An antibody Fv against a Stenotrophomonas ComEA family protein

Our starting design is an antibody Fv, a heavy chain (HC) paired with a light chain (LC), and it sits against a patch of loop and helix on a ComEA family DNA-binding protein from an unclassified Stenotrophomonas. None of these binders has been made or assayed, so every structure and every effect on binding is a prediction.

The target sequence: MGLLLSGAAWTAERININTADAAALEQGLTNVGPVKAQAIVTYRRQHGPFLRVEDLTRVKGIGTATVERNRQRMTVGTRQAPTAAPSRQDVPAPVPRR

The starting design: VH: QVQLVQSGAEVKKPGESVKVSCKASGYTSTSDFIHWVRQAPGQGLEWMGWIDLGDGSTQYNEKFKGRVTITADKSTSTAYMELSSLRSEDTAVYYCARERNGNYYWGQGTTVTVSS VL: DIQMTQSPSSLSASVGDRVTITCKASQNVDDDLAWYQQKPGKAPKLLISSATSLQSGVPSRFSGSGSGTDFTLTISSLQPEDFATYFCQQDYDLPFTFGQGTKVEIK

Here is the predicted structure of the unmutated complex.
């Protein structure tokens, strides 16, 4: 299906690497397949949110080439203090448009 | 089928600039990257940089930073690489390569000779 | 920069021989390693991506193995059209870097 959405309406939205699920990461990021997408999610659950998009290189399988390919497609959003808030399954994540 | 056609051979003197073009035909897509890679005579390949056709952003090998400029014109499906302040060691074949999802389609190469 | 070192720099072989070319990265590149074939006067041709993934249209006699820092390209039974120079390339970190090449010549 061609996206005849006149893609201009969607050009400003970046993928939040701290809230997007693995499917959204895989779909929205170039050279990020299912394994790397899950590795991103696993890493941030174990180590807390990324502070900068460059910190993706701490994830196994992600080097600077992947970060730079996607720099304009990613954001870390507004970082909140580490929290005793509900687990990620209790917080609705923004869903990338399909 | 994507086909890339590069501009013809160039002979330059030290201190001059060269601008090599790379025109895509057949397919056109704004989700691809265009890379520039060079190869000095009898030598290996050296990555110079890329342009993301989707948003126009560039990355350069720091070795060439300040001397190389990569641009694209979507209306003509043409990418360009300009190398300034040429030296004799810039004598090489310059390739463009279009990348889509890990696949690469290479142009035929453009020979640039820099000599006094 | 990640340096890519190929071995050997050249070799002579006969049709039907098994040929092995190695590539060593100066630091980890996971499986982000490609193999290219280049014939004189021609652009490089991608044979293998992601260390082991054979590109469409590439004969099955070509195979890749390895991960991390040590990689191998194997041609199981060399054919006349395989006499060329072979390069490895990492696309894990910028800048992308290539090995110096291995020239495979007919004996």
């Amino acid at each position: 299906m061609g996206l005849l959405l006149s893609g201009a309406a969607w050009t400003a939205e970046r993928i939040n690497i701290n809230t997007a699920d693995a499917a959204a990461l895989e779909q929205g990021l170039t050279n990020v397949g299912p394994v790397k997408a899950q590795a991103i999610v696993t890493y941030r659950r174990q180590h807390g949110p990324f502070l900068r998009v460059e910190d993706l290189t701490r994830v196994k399988g992600i080097g600077t080439a992947t970060v730079e390919r996607n720099r304009q497609r990613m954001t870390v959003g507004t970082r909140q203090a580490p929290t005793a808030a509900p687990s990620r399954q209790d917080v609705p994540a923004p869903v990338p448009r399909r | 089928q994507v086909q890339l056609v590069q501009s013809g051979a160039e002979v330059k003197k030290p201190g001059e600039s060269v601008k090599v073009s790379c025109k895509a035909s057949g397919y056109t897509s704004t989700s691809d990257f265009i890379h520039w890679v060079r190869q000095a005579p009898g030598q290996g390949l050296e990555w110079m940089g890329w342009i993301d056709l989707g948003d126009g952003s560039t990355q350069y090998n720091e070795k060439f930073k300040g001397r190389v400029t990569i641009t694209a014109d979507k209306s003509t499906s043409t990418a360009y690489m300009e190398l300034s302040s040429l030296r004799s060691e810039d004598t090489a074949v310059y390739y463009c390569a279009r990348e889509r999802n890990g696949n690469y389609y290479w142009g035929q190469g453009t020979t640039v000779t820099v000599s006094s | 920069d990640i340096q890519m070192t190929q071995s050997p720099s050249s070799l002579s072989a006969s049709v039907g021989d098994r040929v092995t070319i190695t590539c060593k990265a100066s630091q980890n590149v996971d499986d982000d390693l490609a193999w290219y074939q280049q014939k004189p006067g021609k652009a490089p041709k991608l044979l293998i991506s992601s260390a082991t993934s054979l590109q469409s249209g590439v004969p099955s006699r070509f195979s890749g193995s390895g991960s991390g820092t040590d990689f191998t390209l194997t041609i199981s039974s060399l054919q006349p059209e395989d006499f060329a120079t072979y390069f490895c390339q990492q696309d894990y970190d910028l800048p992308f870097t290539f090995g110096q090449g291995t020239k495979v010549e007919i004996k």

Numbering runs sequentially along each chain rather than following an antibody scheme. Binder residues carry HC or LC, and the rest are the target's.

The light chain covers the loop from G61 to G63 and the start of the following helix, where LC Y92, LC D93 and LC L94 hydrogen-bond to T64 or A65. LC D30 and LC D32 reach G61 and K36 respectively. The heavy chain lies farther along the helix: HC W50 packs on E68 and R69, HC Q59 hydrogen-bonds to E68, HC D55 rests against Q72, and HC F33 and HC E99 both meet R69.

We begin with F to P at HC position 33, in CDR-H1, where the phenyl ring lies against R69. The modelled interface deteriorates, and the mutant has no reliable pose. Proline probably cannot replace the broad face offered to the arginine, and it may also strain the loop.

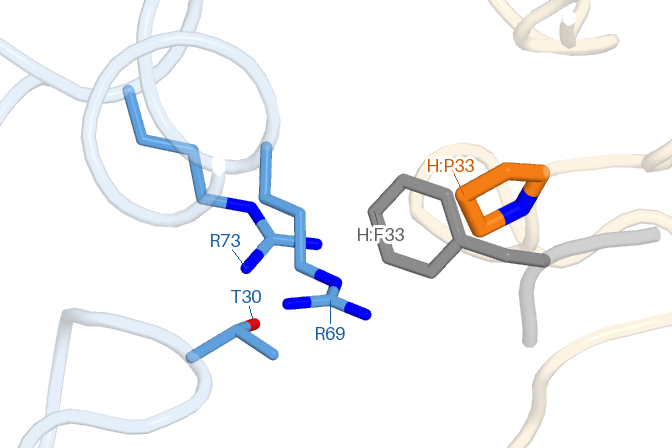
F to P at HC position 33 near the target's T30, R69 and R73, with the old side chain gray, the new one orange and target residues blue, as in all the close-ups. Only one of the repeated predictions is pictured each time, with dashes for its possible hydrogen bonds; the description keeps to bonds found in a majority of the models.

Next is L to D at LC position 94, in CDR-L3. The leucine packs on A65 and E68 while its backbone hydrogen-bonds to T64. Again the modelled interface deteriorates, with no trustworthy placement of the binder. A likely cause is the loss of nonpolar packing, compounded by a negative charge beside E68.

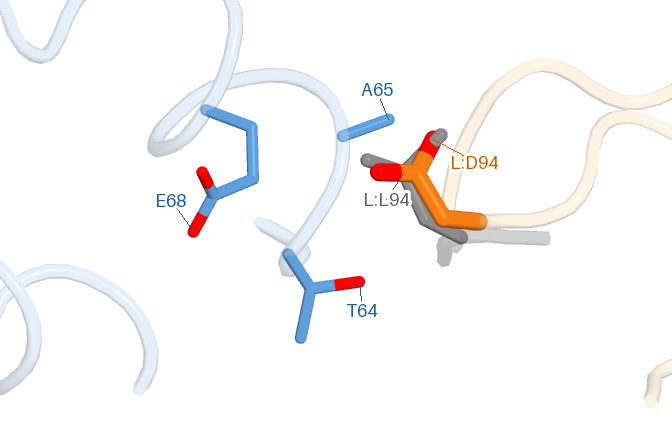
L to D at LC position 94, with the target's T64, A65 and E68.

In CDR-H2, S to G at HC position 57 removes a side chain that only grazes Q72. The modelled interface is essentially unchanged, and we keep the serine. Glycine makes no lasting target contact, which suggests the serine contributes little.

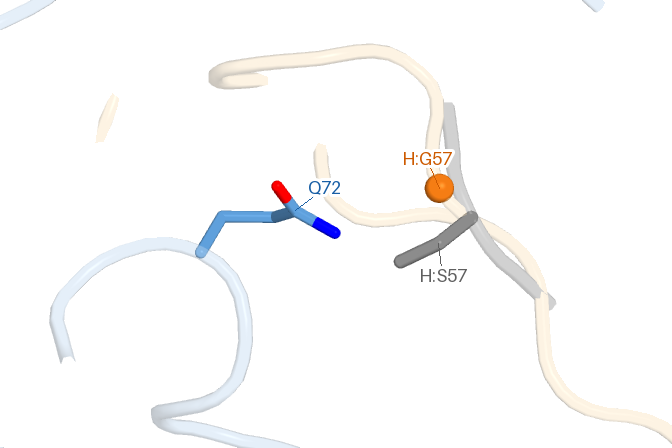
S to G at HC position 57, beside the target's Q72.

Now take Y to L at LC position 92. This CDR-L3 tyrosine packs on G61, I62 and G63, and makes backbone-to-backbone hydrogen bonds with T64 and A65. Here the modelled interface improves, and the mutant becomes the best design so far. Leucine keeps those bonds and packs on G61 and G63, although the I62 contact drops out, as does the bond from LC D93 to the T64 side chain. Perhaps a smaller nonpolar group fits the glycine-rich loop more comfortably; the contacts alone don't explain the gain.

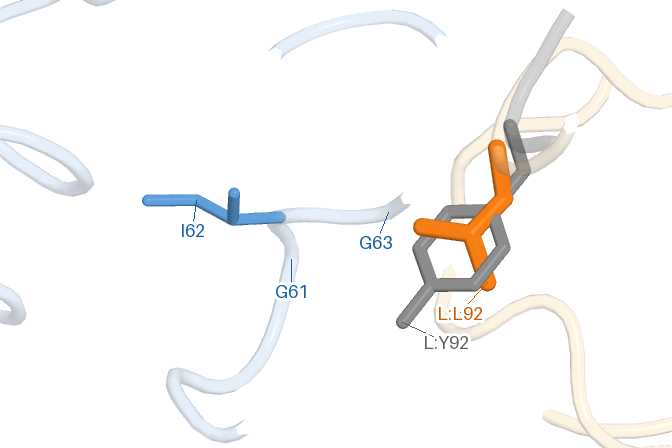
Y to L at LC position 92, with the target's G61, I62 and G63.

Carrying that leucine forward, we try S to F at HC position 57, the serine at the edge of Q72. The modelled interface deteriorates. The pose shifts, the ring only brushes E68, and HC Q59 loses its hydrogen bond to that glutamate. Since glycine is tolerated here, added bulk is the likely trouble.

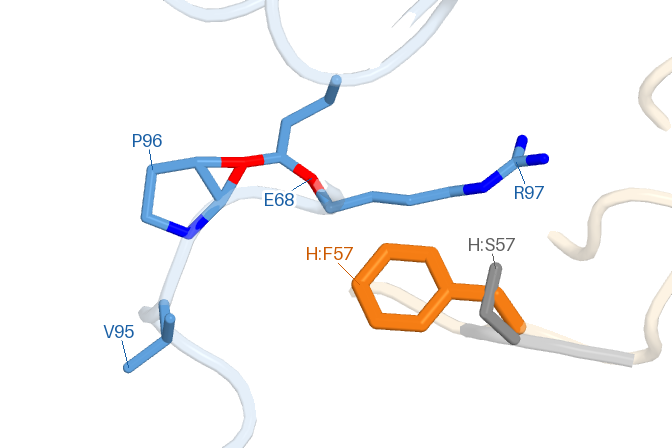
S to F at HC position 57, with the old binder overlaid on the new pose and the target's E68, V95, P96 and R97.

N to V at HC position 103 alters a CDR-H3 residue with no consistent target contact. The modelled interface stays much as it is, so asparagine remains. Valine doesn't engage the target either, presumably because the position is too far away.

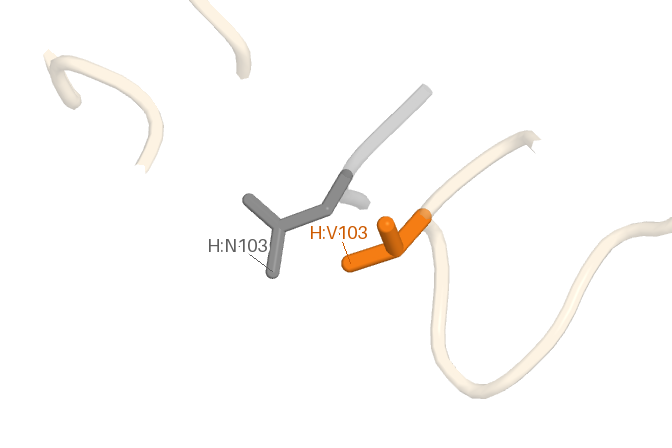
N to V at HC position 103, with no target residue near enough to be drawn.

Then comes L to V at LC position 94, shortening the side chain that lies on A65 and E68. The modelled interface deteriorates sharply. Valine retains the backbone bond to T64 and the packing on A65, but no longer reaches E68, and the HC Q59 bond to E68 goes too. Taken with the aspartate mutant, this suggests the position needs both nonpolar character and leucine's reach.

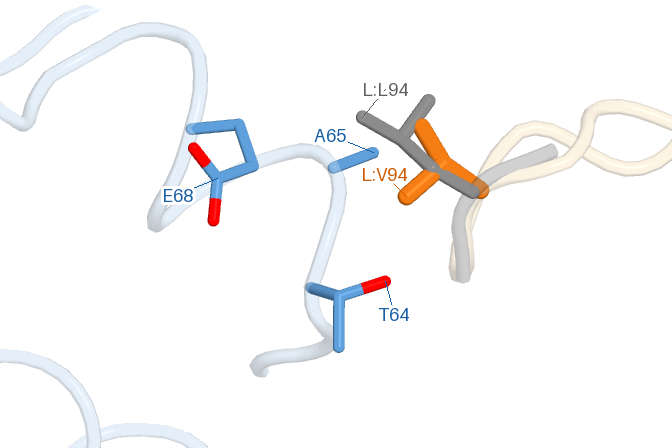
L to V at LC position 94, with the target's T64, A65 and E68.

With E to P at HC position 99, we replace the CDR-H3 glutamate that forms a salt bridge with R69. The result is a large deterioration of the modelled interface, and no dependable pose emerges. Losing the charge pair is a plausible cause, though proline also constrains the backbone, and this mutant cannot separate the two effects.

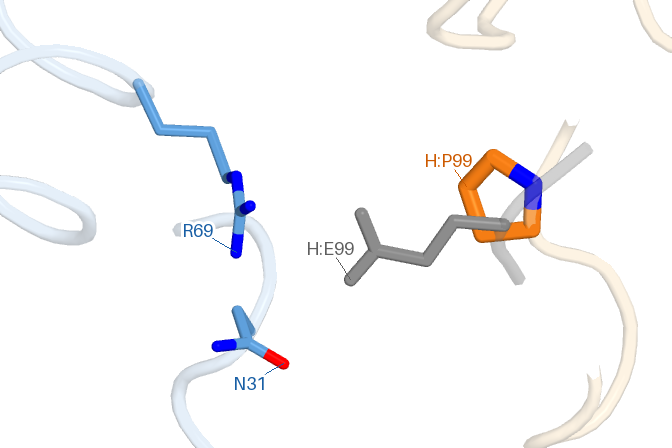
E to P at HC position 99, with the target's N31 and R69.

In the same loop we have Y to D at HC position 104, where the tyrosine makes only glancing contact with R69. The modelled interface deteriorates. Despite its complementary charge, aspartate finds no steady partner on the target. The ring may help support CDR-H3, since its slight contact hardly accounts for the result.

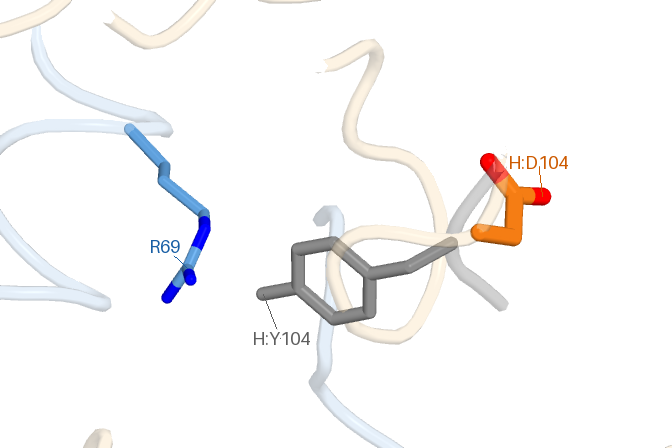
Y to D at HC position 104, near the target's R69.

Over in CDR-L1, the mutation is D to I at LC position 32, whose aspartate forms a salt bridge with K36. The modelled interface improves, and this mutant takes over as the best design so far. Isoleucine packs on G61, and LC D30 gains packing on K60. An exposed salt bridge often yields little, because both charges are already well solvated, so nonpolar cover for the loop may be worth more.

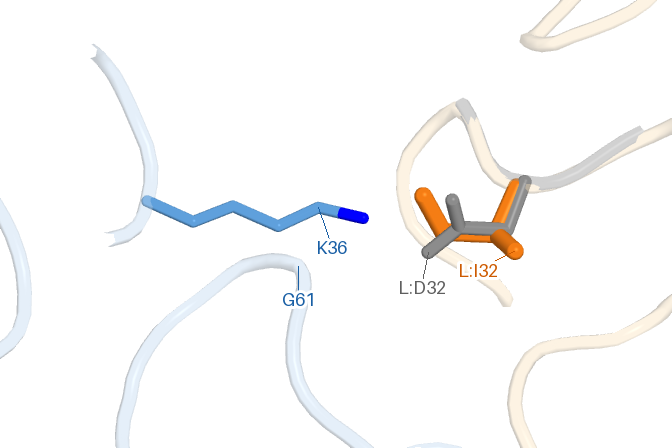
D to I at LC position 32, with the target's K36 and G61.

With both mutations in place, consider D to W at LC position 30. This aspartate packs on K60 and G61 and hydrogen-bonds to the G61 backbone. With tryptophan, the modelled interface deteriorates. The ring still lies against both residues, but the hydrogen bond is gone, and bulk apparently cannot make up for what the carboxylate provides.

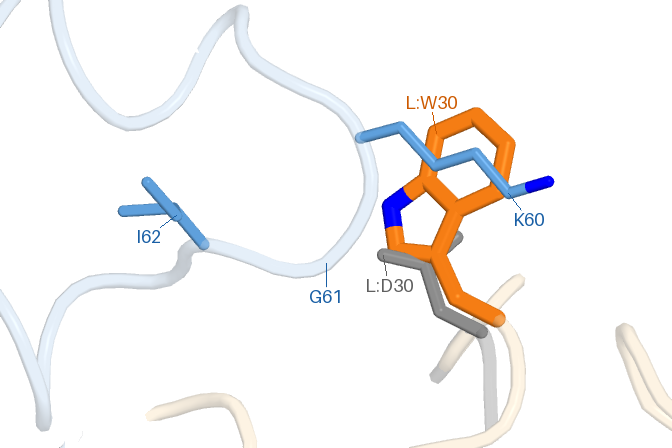
D to W at LC position 30, with the target's K60, G61 and I62.

D to N at LC position 30 keeps the shape of that same aspartate against K60 and G61 while removing its charge. The modelled interface deteriorates here too. Asparagine preserves the hydrogen bond and packing at G61, yet it leaves K60, and LC I32 slips off G61. Both replacements are neutral, so a negative charge near K60 may be what matters.

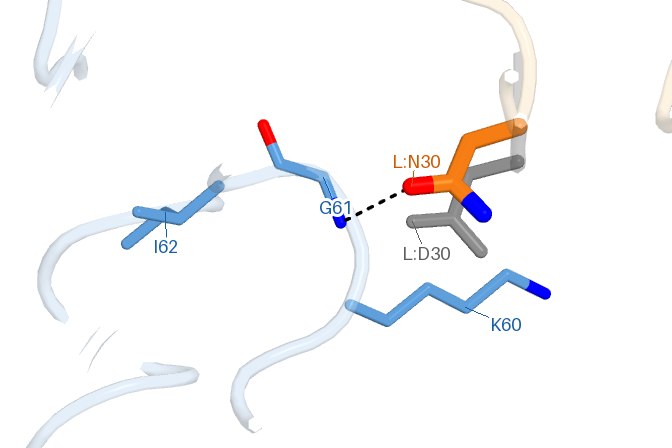
D to N at LC position 30, with the target's K60, G61 and I62.

We return to the ring lying on R69 with F to Q at HC position 33. The modelled interface deteriorates, even though glutamine packs on R69 and adds a hydrogen bond to it. Neither glutamine nor proline is aromatic, which points to the value of a flat ring against the arginine, possibly through a cation–π interaction.

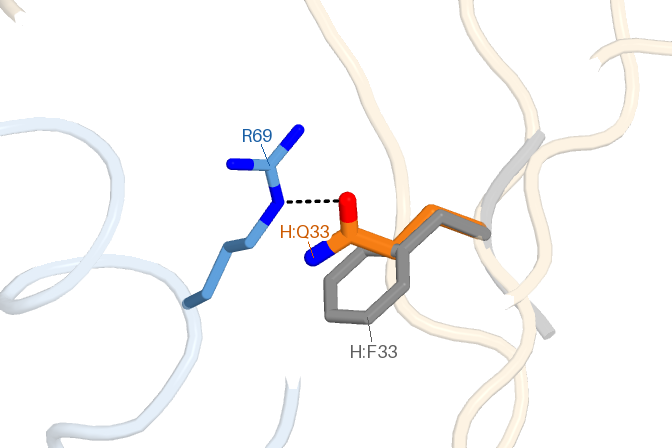
F to Q at HC position 33, with the old binder overlaid on the new pose and the target's R69.

Back in CDR-L3, F to L at LC position 96 changes a residue that packs on A65. This time the modelled interface improves, giving us a new best design so far. Leucine only just reaches A65, but LC D93 regains its bond to the T64 side chain. A somewhat smaller nonpolar residue may let the loop settle better against the helix.

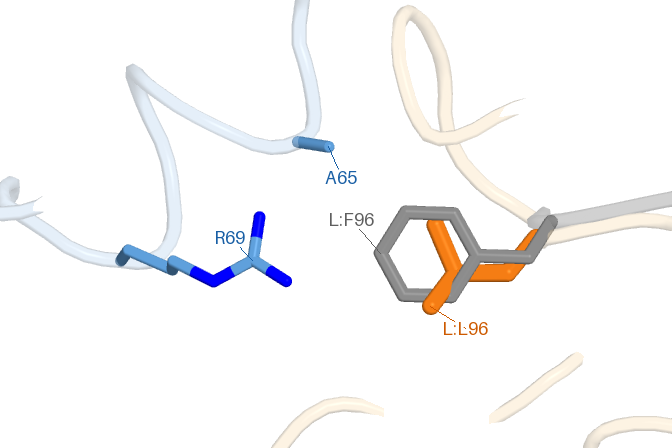
F to L at LC position 96, with the target's A65 and R69.

Keeping that leucine, we make D to N at LC position 93, where aspartate hydrogen-bonds to both the backbone and the side chain of T64. There is no appreciable change in the modelled interface, and aspartate stays. Asparagine holds only the backbone bond, so the charge and the bond to the threonine side chain both seem dispensable.

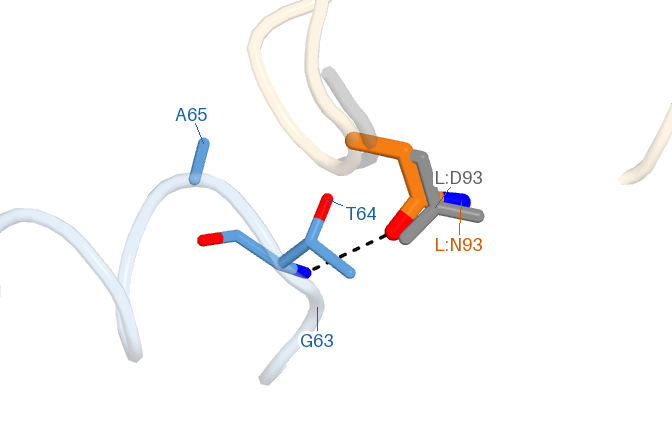
D to N at LC position 93, with the target's G63, T64 and A65.

Next door is L to D at LC position 92, where leucine now packs on G61, I62 and G63 and its backbone bonds to T64 and A65. The modelled interface deteriorates. Aspartate keeps those bonds but loses the packing. LC D93 and LC L94 lose their bonds to the T64 backbone and to T64 respectively, and HC W50 leaves A65. New hydrogen bonds from HC N101 and HC G102 to N31 don't compensate. The loop seems to prefer nonpolar cover, which both tyrosine and leucine supply.

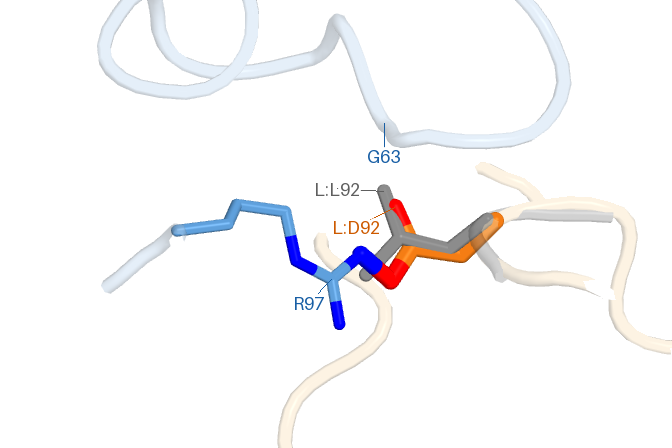
L to D at LC position 92, with the old binder overlaid on the new pose and the target's G63 and R97.

L to A at LC position 96 trims the side chain that lightly touches A65. The modelled interface deteriorates severely. Alanine makes no stable target contact, LC I32 loses its packing on G61, and LC D93 loses its bond to the T64 side chain. This position probably props up the surrounding loops, with leucine a better size than either phenylalanine or alanine.

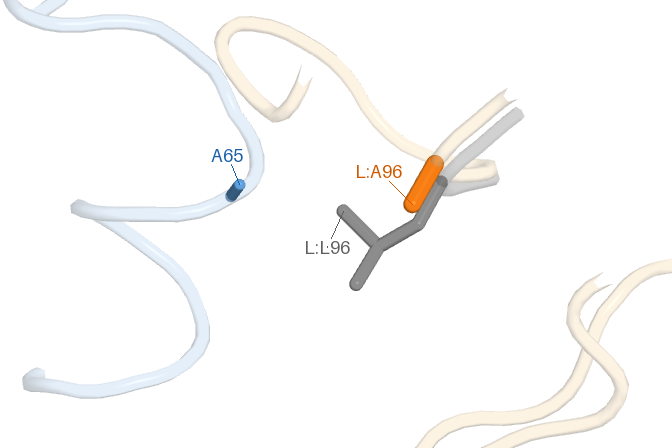
L to A at LC position 96, near the target's A65.

The best design overall carries three light-chain mutations: Y to L at position 92, D to I at position 32 and F to L at position 96. Its modelled interface is greatly improved over the start, and its pose is predicted with confidence.

The final design: VH: QVQLVQSGAEVKKPGESVKVSCKASGYTSTSDFIHWVRQAPGQGLEWMGWIDLGDGSTQYNEKFKGRVTITADKSTSTAYMELSSLRSEDTAVYYCARERNGNYYWGQGTTVTVSS VL: DIQMTQSPSSLSASVGDRVTITCKASQNVDDILAWYQQKPGKAPKLLISSATSLQSGVPSRFSGSGSGTDFTLTISSLQPEDFATYFCQQDLDLPLTFGQGTKVEIK

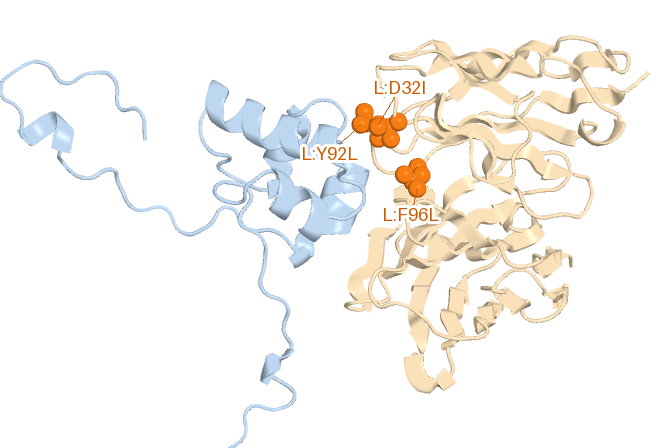
The whole final complex, with the target pale blue, the binder pale orange and side chains that differ from the start as orange spheres.

So what does this target want? Over the loop from G61 to G63, the predictions favor medium-sized nonpolar side chains, isoleucine at LC 32 and leucine at LC 92, with aspartate at LC 30 near K60. At the start of the helix, they favor CDR-L3 hydrogen bonds to T64 and A65, supported by leucines at LC 94 and LC 96. LC 93 accepts aspartate or asparagine.

Around R69, they favor an aromatic ring at HC 33, glutamate at HC 99 and tyrosine nearby at HC 104. The final model also has HC W50 packing on the helix, HC Q59 bonded to E68, HC D55 against Q72, and salt bridges from LC D91 to R69 and HC D52 to R73, though no mutant probes those positions.

The predictions argue against aspartate at LC 92 or LC 94, shortening the leucines at LC 94 or LC 96, removing the charge at LC 30, bulk at HC 57, and proline at the heavy-chain positions facing R69.